Biochemist: What does the starting design look like on its target, the holo-[acyl-carrier-protein] synthase from Gordonia?

Target sequence: MSVVGVGIDMVSVPEFSEQLSTPGSTFIGHFSVGERRDVADRTGDGARNLAARWAAREAVIKAWSSSRFGLPPLLPETAVNEVEIQTDAHGRPRVRLHGDLANAIGHLQIHVSLTHDGDMAAAVAVLEERPAD

Starting minibinder, 92 residues: DDDDLDEDLEDLLDELEGFDDYLAEIAQQVRAALKDISDESAKAIVAAALLLLIKKLMKKKGIDIETSAKFTSPQDVKDFMEEIREALRRAQ

Backbone model:
């Protein structure tokens, strides 16, 4: 197996919260019903949890973008909407891809970690290619 | 002190680069991404996310690392980093 790309993203929780609260904003609509439900089942730390998930989505996109430096254009800016962060039965995050992004990189193994503390959330993503066996 | 985190991160990345080709590639790309981050709090939270990812990846290799998961200060991150580095050295 080999590394295709690595992405890192950070999100300011106060700035993220402003985006969620902006009058007329549809920013919350970028999150699936499942993502919103998973966050709501935790202890009222919703903005931090959503910010960390947003950072993870961006990290996945950055990992793919960085791997294609100098190559033809990547997927559209809306590709971040095709990344979903889900929680498995043990509460661990995993990545589910949708749409054109799934077609483009769904064959890759994606590892993601995310965390938040205070006013910041961050995520790291690794895309890897499975060896042919 | 103020730049101890930077020094510890560089040491960790060096040790990842020496561990195997897989972790070396991750370390090289992480180093490139970190050069644009100057804020200490931002570096600390990114380091925490990286360490969690490394722990997860090492577990897939059969290397289980016992760590504290609490990251409430730069010192907590340094402690976690040393635990990871020690595990890397032990595993080769």
């Amino acid at each position: 197996m080999s590394v295709v790309g690595v992405g890192i993203d950070m999100v300011s929780v106060p700035e993220f919260s402003e985006q969620l609260s902006t009058p007329g904003s549809t920013f919350i609509g970028h999150f699936s019903v499942g993502e919103r439900r998973d966050v709501a089942d935790r202890t009222g730390d919703g903005a931090r949890n959503l910010a960390a998930r947003w950072a993870a989505r961006e990290a996945v996109i950055k990992a793919w973008s960085s791997s294609r430096f100098g190559l033809p254009p990547l997927l559209p800016e809306t590709a971040v909407n095709e990344v979903e962060i889900q929680t498995d039965a043990h509460g661990r995050p995993r990545v589910r891809l949708h749409g054109d992004l799934a077609n483009a990189i769904g064959h890759l193994q994606i590892h993601v970690s995310l965390t938040h503390d205070g006013d910041m959330a961050a995520a790291v993503a690794v895309l890897e290619e499975r060896p042919a066996d | 002190d103020d730049d101890d985190l930077d020094e510890d991160l560089e040491d960790l990345l060096d040790e990842l680069e020496g561990f195997d080709d897989y972790l070396a590639e991750i370390a090289q790309q992480v180093r490139a991404a970190l050069k644009d981050i100057s804020d200490e709090s931002a570096k600390a939270i990114v380091a925490a996310a990286l360490l969690l990812l490394i722990k997860k990846l090492m577990k897939k290799k059969g290397i289980d690392i016992e760590t504290s998961a609490k990251f409430t200060s730069p010192q907590d991150v340094k402690d976690f980093m040393e635990e990871i580095r020690e595990a890397l050295r032990r595993a080769q």

Structural biologist: It lays two helices against the target's strands. On helix 2, binder residues Y22 through A33 follow target V3 to I8, with Y22 and I26 also reaching E128 and V126, respectively. On helix 3, binder A42 through K60 cover target M10 and much of the stretch from H111 to V126. All the structures and outcomes here are computed predictions, not measurements.

Biochemist: What does L53F do in helix 3?

Structural biologist: L53 rests on target H111, V112, S113, V124 and V126. The mutant scores far below the parent. Phenylalanine keeps H111 and V126 and makes a backbone hydrogen bond to S113, but binder A49 loses its own bond there, and binder L57 and K60 leave H111. The ring is probably too bulky to let the helix settle.

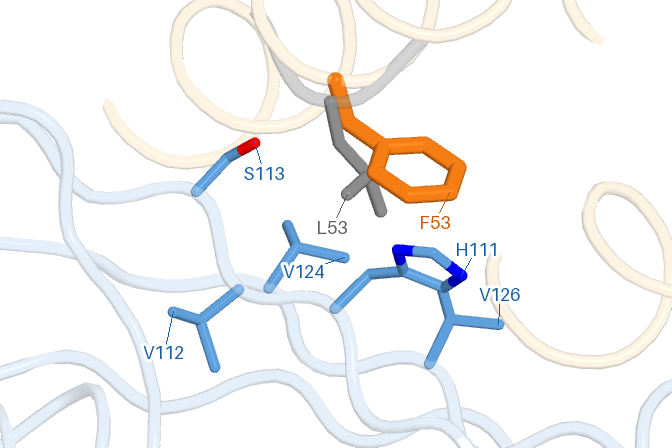
L53F beside target H111, S113, V124 and V126, with the old side chain gray, the new one orange and target residues blue. In every panel, a dashed line is a polar contact in that particular model; the text follows the consensus of the predictions, so the two can differ.

Biochemist: How about Q29E with L57I?

Structural biologist: Q29 lies against target G5 and V6 and hydrogen-bonds to the V6 backbone, while L57 touches H111. The pair is computed to be unfavorable. E29 retains only its packing on V6, and I57 has no steady contact. Glutamate cannot donate a hydrogen bond as glutamine does, which may matter, though either mutation could be responsible.

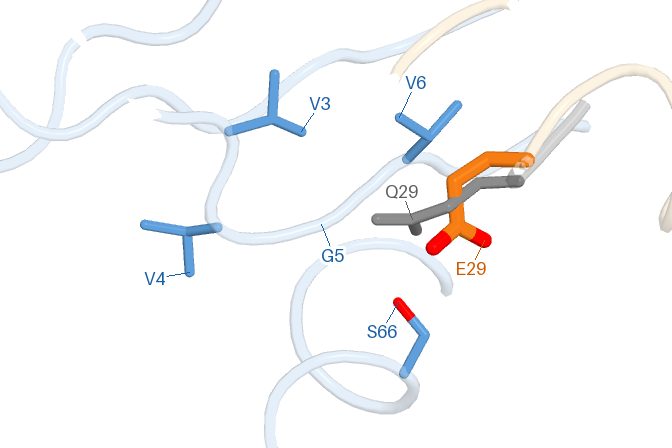
Q29E near target V3, G5 and V6.

Biochemist: And K61R?

Structural biologist: K61, in helix 3, has no consistent partner on the target. The mutant scores about level with the parent, which stays. Arginine finds no partner either, so this presumably just exchanges positive charges outside the interface.

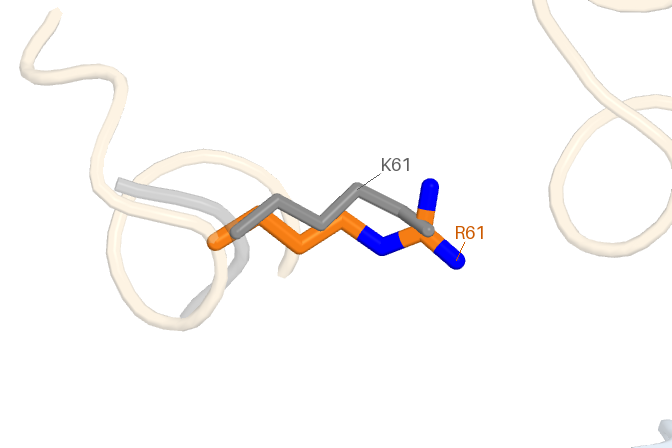
K61R, with no target residue close enough to draw.

Biochemist: What happens with A42D and I45L together?

Structural biologist: Both are early in helix 3, where A42 touches target M10 and I45 covers T115, H116, D117, M120 and A122. This combination is computed to be favorable and becomes the parent. D42 still touches M10, and L45 adds M10 and A121 to the old contacts, although binder I37 and A49 lose some packing. Leucine's shape may fill this patch better, but I can't separate its contribution from the aspartate's.

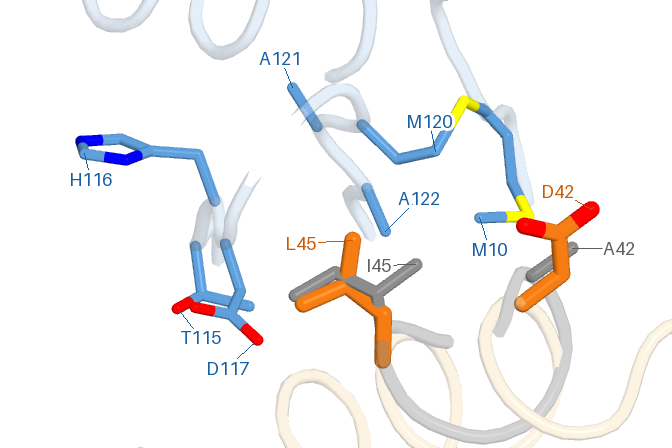
I45L and A42D with target M10, T115 to D117 and M120 to A122.

Biochemist: From that parent, what about L45R?

Structural biologist: L45 spans target M10, T115 to D117 and M120 to A122. With arginine, the design scores far below the parent. R45 hydrogen-bonds to the D117 backbone but packs only against M120. A polar link seems poor compensation for uncovering a largely nonpolar patch.

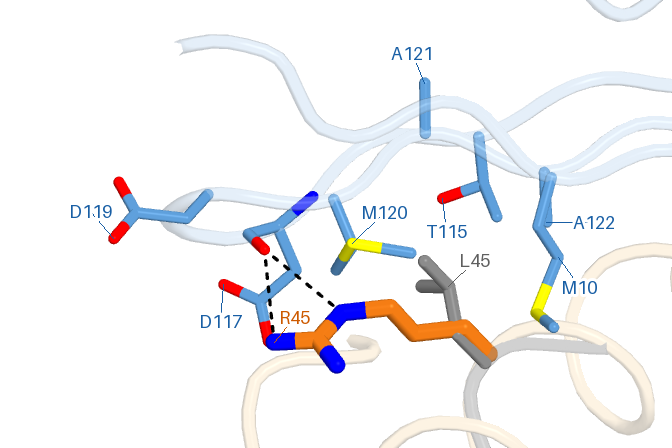
L45R near target M10, D117, M120 and A122.

Biochemist: And L45W combined with L52A?

Structural biologist: L45 covers that same patch, while L52 only grazes target S113, L114 and T115. The result is computed to be strongly unfavorable. W45 holds T115, D117 and M120 but loses the rest, and A52 just brushes S113. Binder A48 now meets T115. Tryptophan may be too broad to nestle in, although the smaller residue at 52 could contribute.

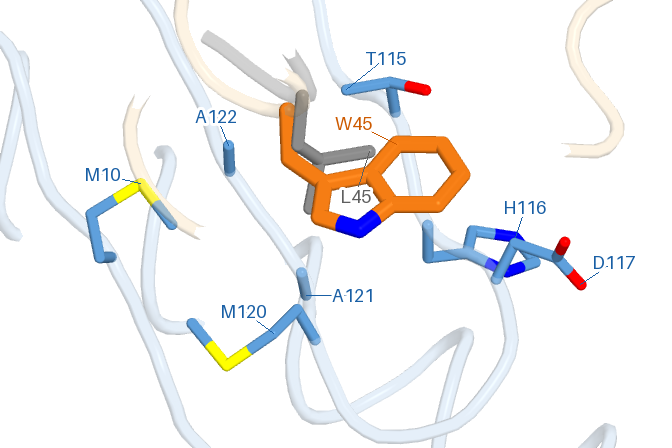
L45W against target T115, D117, M120 and their neighbors.

Biochemist: What does I37T do?

Structural biologist: I37 is in the loop between the two helices and, in this parent, only skims target M10. The mutant scores below the parent. Threonine makes no steady target contact, but losing so faint a touch hardly explains the result.

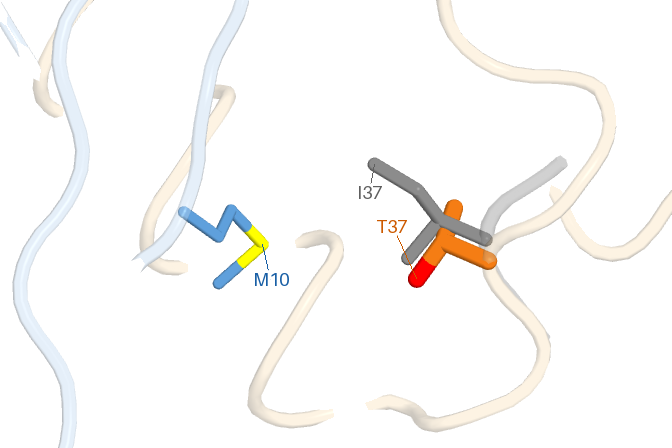
I37T beside target M10.

Biochemist: How does Q29M fare?

Structural biologist: The parent's Q29 packs against target V6 and hydrogen-bonds to its backbone. Methionine is computed to be very unfavorable. It touches V3, G5 and V6 but loses the bond. Elsewhere, binder E25 gains a hydrogen bond to the V3 backbone, and binder L34 replaces V30 on target I8. Both replacements for Q29 lose its hydrogen bond, suggesting that the amide anchors helix 2.

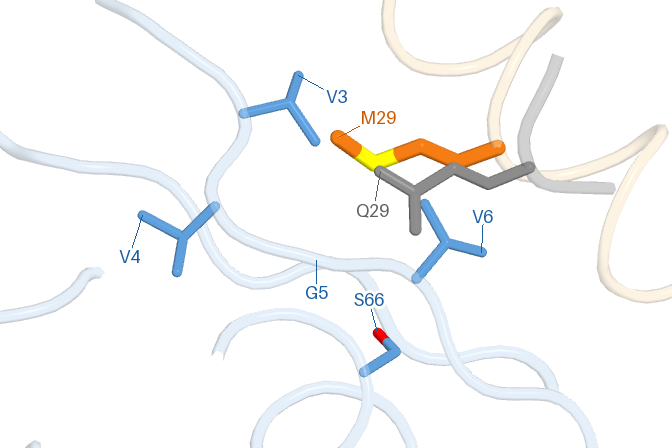
Q29M alongside target V3, G5 and V6.

Biochemist: What about V30W plus A49L?

Structural biologist: V30 packs on target I8. A49 touches A123 and makes a backbone hydrogen bond to S113. Together the mutations score far below the parent. W30 merely grazes V6 and I8. L49 spreads over S113 to T115 and A122 to V124, but the hydrogen bond goes, and binder L45 lets go of H116, D117 and A121. Added bulk at either position may wedge the helices away from the target.

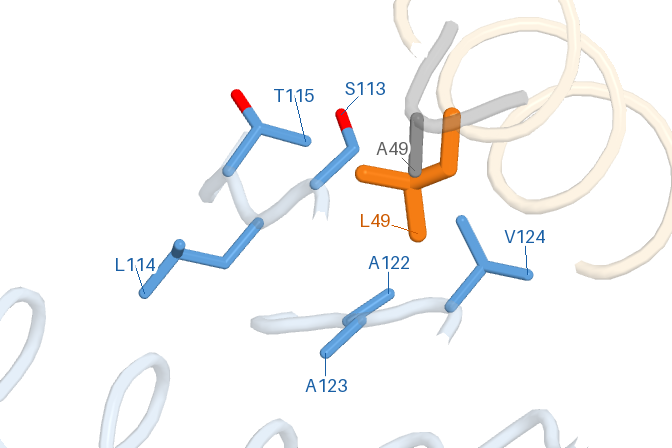
A49L among target S113 to T115 and A122 to V124.

Biochemist: And A33M with L53Q?

Structural biologist: A33, in helix 2, touches target I8, and L53 occupies its patch around V124 and V126. This pair is computed to be highly unfavorable. M33 reaches V6, G7 and I8. Q53 keeps H111 and hydrogen-bonds to S113 but loses V112, V124 and V126, and binder V30, L45 and L57 each shed some packing. I suspect the polar residue over those valines, though methionine may share the blame.

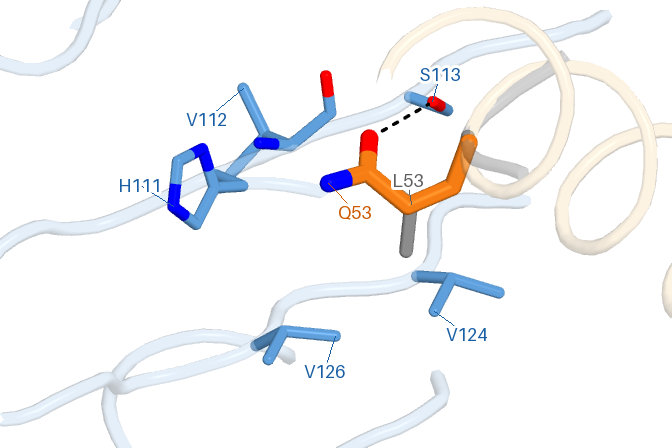
L53Q near target H111, S113, V124 and V126.

Biochemist: What comes of E25Q?

Structural biologist: E25 leans from helix 2 onto target V3. The mutation is computed to be roughly neutral and isn't kept. Glutamine preserves that contact and adds a hydrogen bond to the V3 backbone. Near the target's chain end, such a bond may gain little over bonding to water.

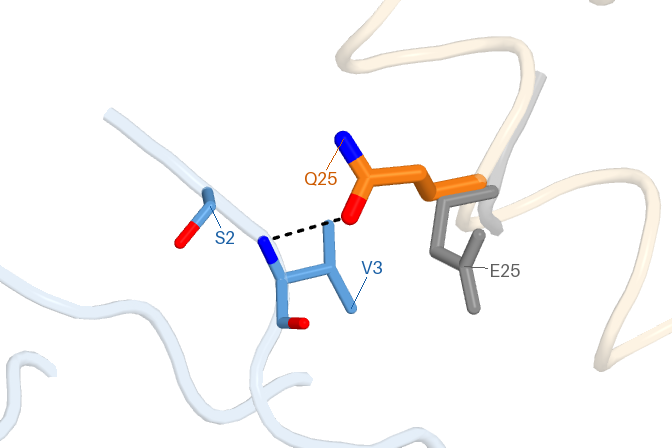
E25Q next to target S2 and V3.

Biochemist: And L52D?

Structural biologist: L52 has only glancing contact with target S113 to T115. The mutant and parent score much the same, so leucine stays. D52 packs against S113 and hydrogen-bonds to it. The position is probably peripheral enough to accept a charge without profiting from the bond.

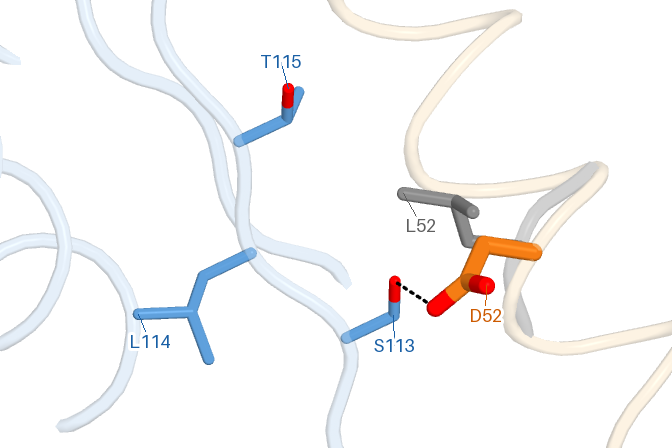
L52D beside target S113, L114 and T115.

Biochemist: What if A33G is paired with L45W?

Structural biologist: A33 sits on target I8, and L45 on the patch around M120. That mutant scores below the parent. Glycine scarcely reaches I8, while W45 retains M10, T115, D117 and M120 but loses H116, A121 and A122. Both tryptophan mutants give up those same residues, which suggests poor fit, but neither tests it alone. Glycine may also loosen helix 2.

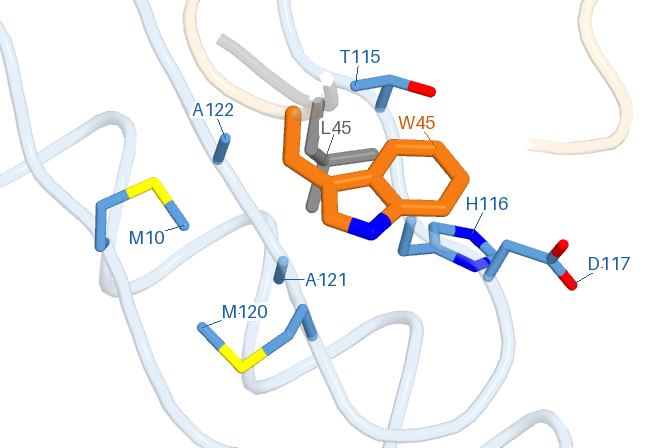
L45W with target M10, T115 to D117 and M120 to A122.

Biochemist: How about I26M?

Structural biologist: I26, on helix 2, touches target V3 and V126 in this parent. The prediction shows little change, and the parent stands. Methionine keeps only V126, and binder V30 slips off target I8. Perhaps a nonpolar side chain against V126 is enough here.

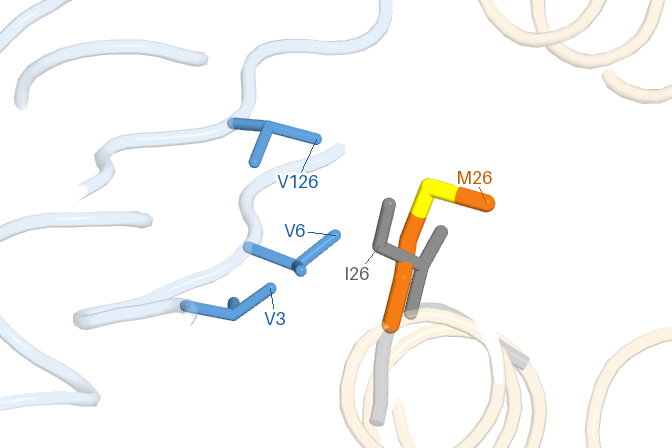
I26M near target V3, V6 and V126.

Biochemist: And L53I?

Structural biologist: L53 lies across target H111 to S113, V124 and V126. Isoleucine scores on a par with the parent and isn't carried forward. It trades S113 for A125, while binder K60 gains a hydrogen bond to target H111 and a salt bridge to E128. Unlike phenylalanine or glutamine, it matches leucine in both size and hydrophobicity, which is probably what this site requires.

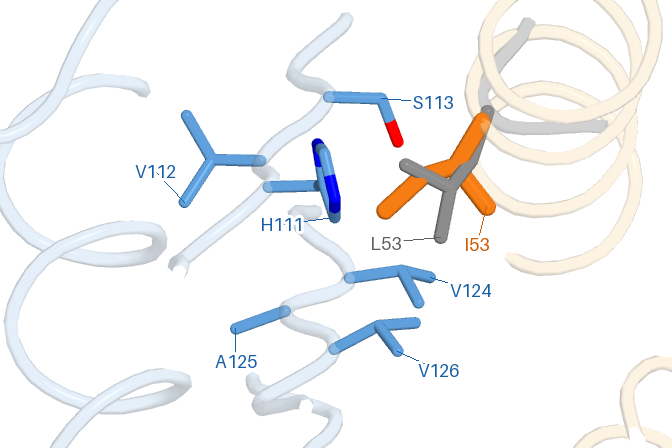
L53I against target H111, V112 and V124 to V126.

Biochemist: What happens with D42V and L53N?

Structural biologist: D42 touches target M10, and L53 covers the valine-rich patch beside H111. The mutant scores far below the parent. Its position on the target can't be predicted with confidence, so I can't describe new contacts. Asparagine may suit that nonpolar surface poorly, but an effect from losing D42 can't be excluded.

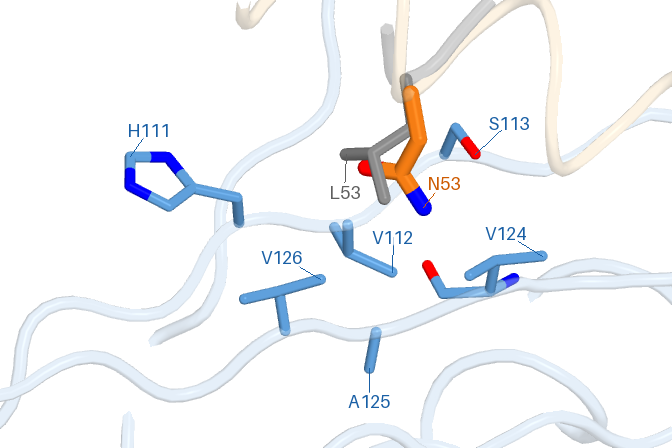
L53N, superimposed on the parent's pose, near target H111, V112, V124 and V126.

Biochemist: What does A33Q do?

Structural biologist: A33 touches only target I8. Glutamine is computed to be favorable, and this mutant becomes the parent. Q33 keeps the I8 packing and hydrogen-bonds to the backbones of V6 and I8. An amide can both donate and accept hydrogen bonds, so it probably satisfies exposed groups along the strand's edge, as alanine, glycine and methionine side chains cannot.

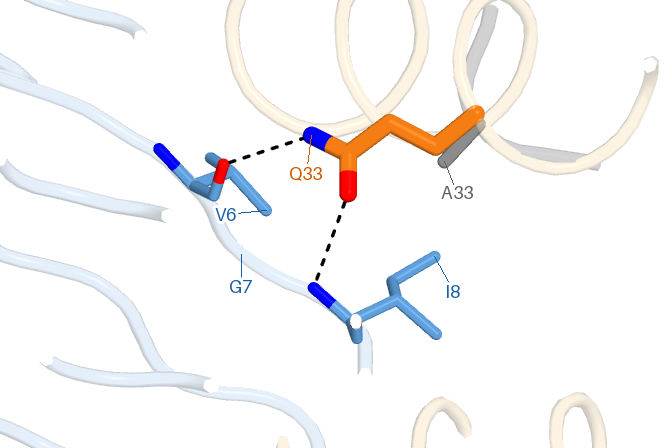
A33Q alongside target V6, G7 and I8.

Biochemist: And V46A on that parent?

Structural biologist: V46, in helix 3, packs against target I8 and M10. The mutation is computed to make little difference, so valine remains. Alanine keeps only M10, but binder V30, L34 and I37 pick up target V6, I8 and M10, respectively. Those neighbors may make up for the smaller side chain.

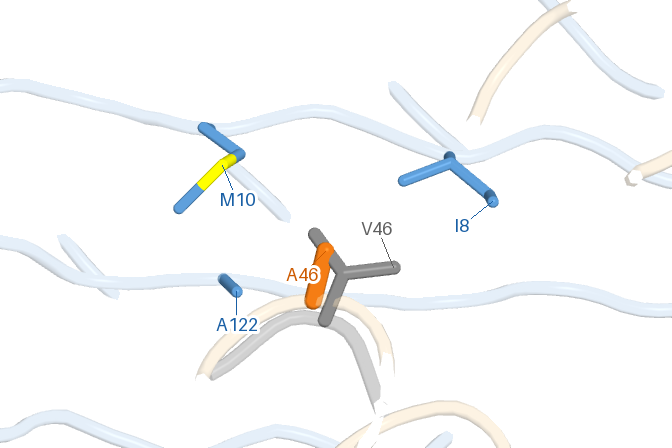
V46A near target I8, M10 and A122.

Biochemist: Which design is best overall?

Structural biologist: The one carrying A33Q, A42D and I45L. It scores far above the starting design, and its interface is predicted with confidence.

Final sequence: DDDDLDEDLEDLLDELEGFDDYLAEIAQQVRAQLKDISDESDKALVAAALLLLIKKLMKKKGIDIETSAKFTSPQDVKDFMEEIREALRRAQ

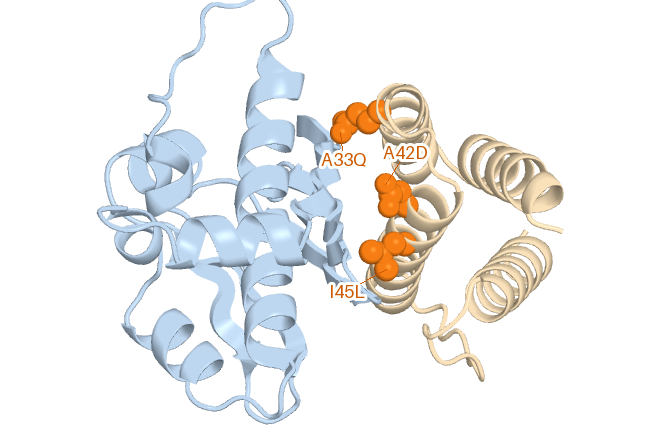
The whole final complex, with the target pale blue, the binder pale orange and side chains that differ from the start as orange spheres.

Biochemist: So what does this target want from a binder?

Structural biologist: The predictions favor glutamines at binder positions 29 and 33, hydrogen-bonding to the target backbone at V6 and I8. They also favor medium-sized aliphatic side chains on helix 3: leucine at 45 over M10 and M120 to A122, supported here alongside D42, and leucine or isoleucine at 53 over V124 and V126. Between them, a small A49 seems to keep the helix close to target S113. Binder Y22, K56 and K60 add polar links to target E128, V112 and H111, though no mutation tests them.

Binder positions 25, 26, 46, 52 and 61 each tolerate the single substitution seen, while I37 is preferred to threonine. The predictions argue against replacing Q29, against arginine at 45 and against phenylalanine at 53. Paired mutations also caution against tryptophan at 45, polar residues at 53 and extra bulk at 30 or 49. An added hydrogen bond is not expected to strengthen binding if it costs the surrounding packing.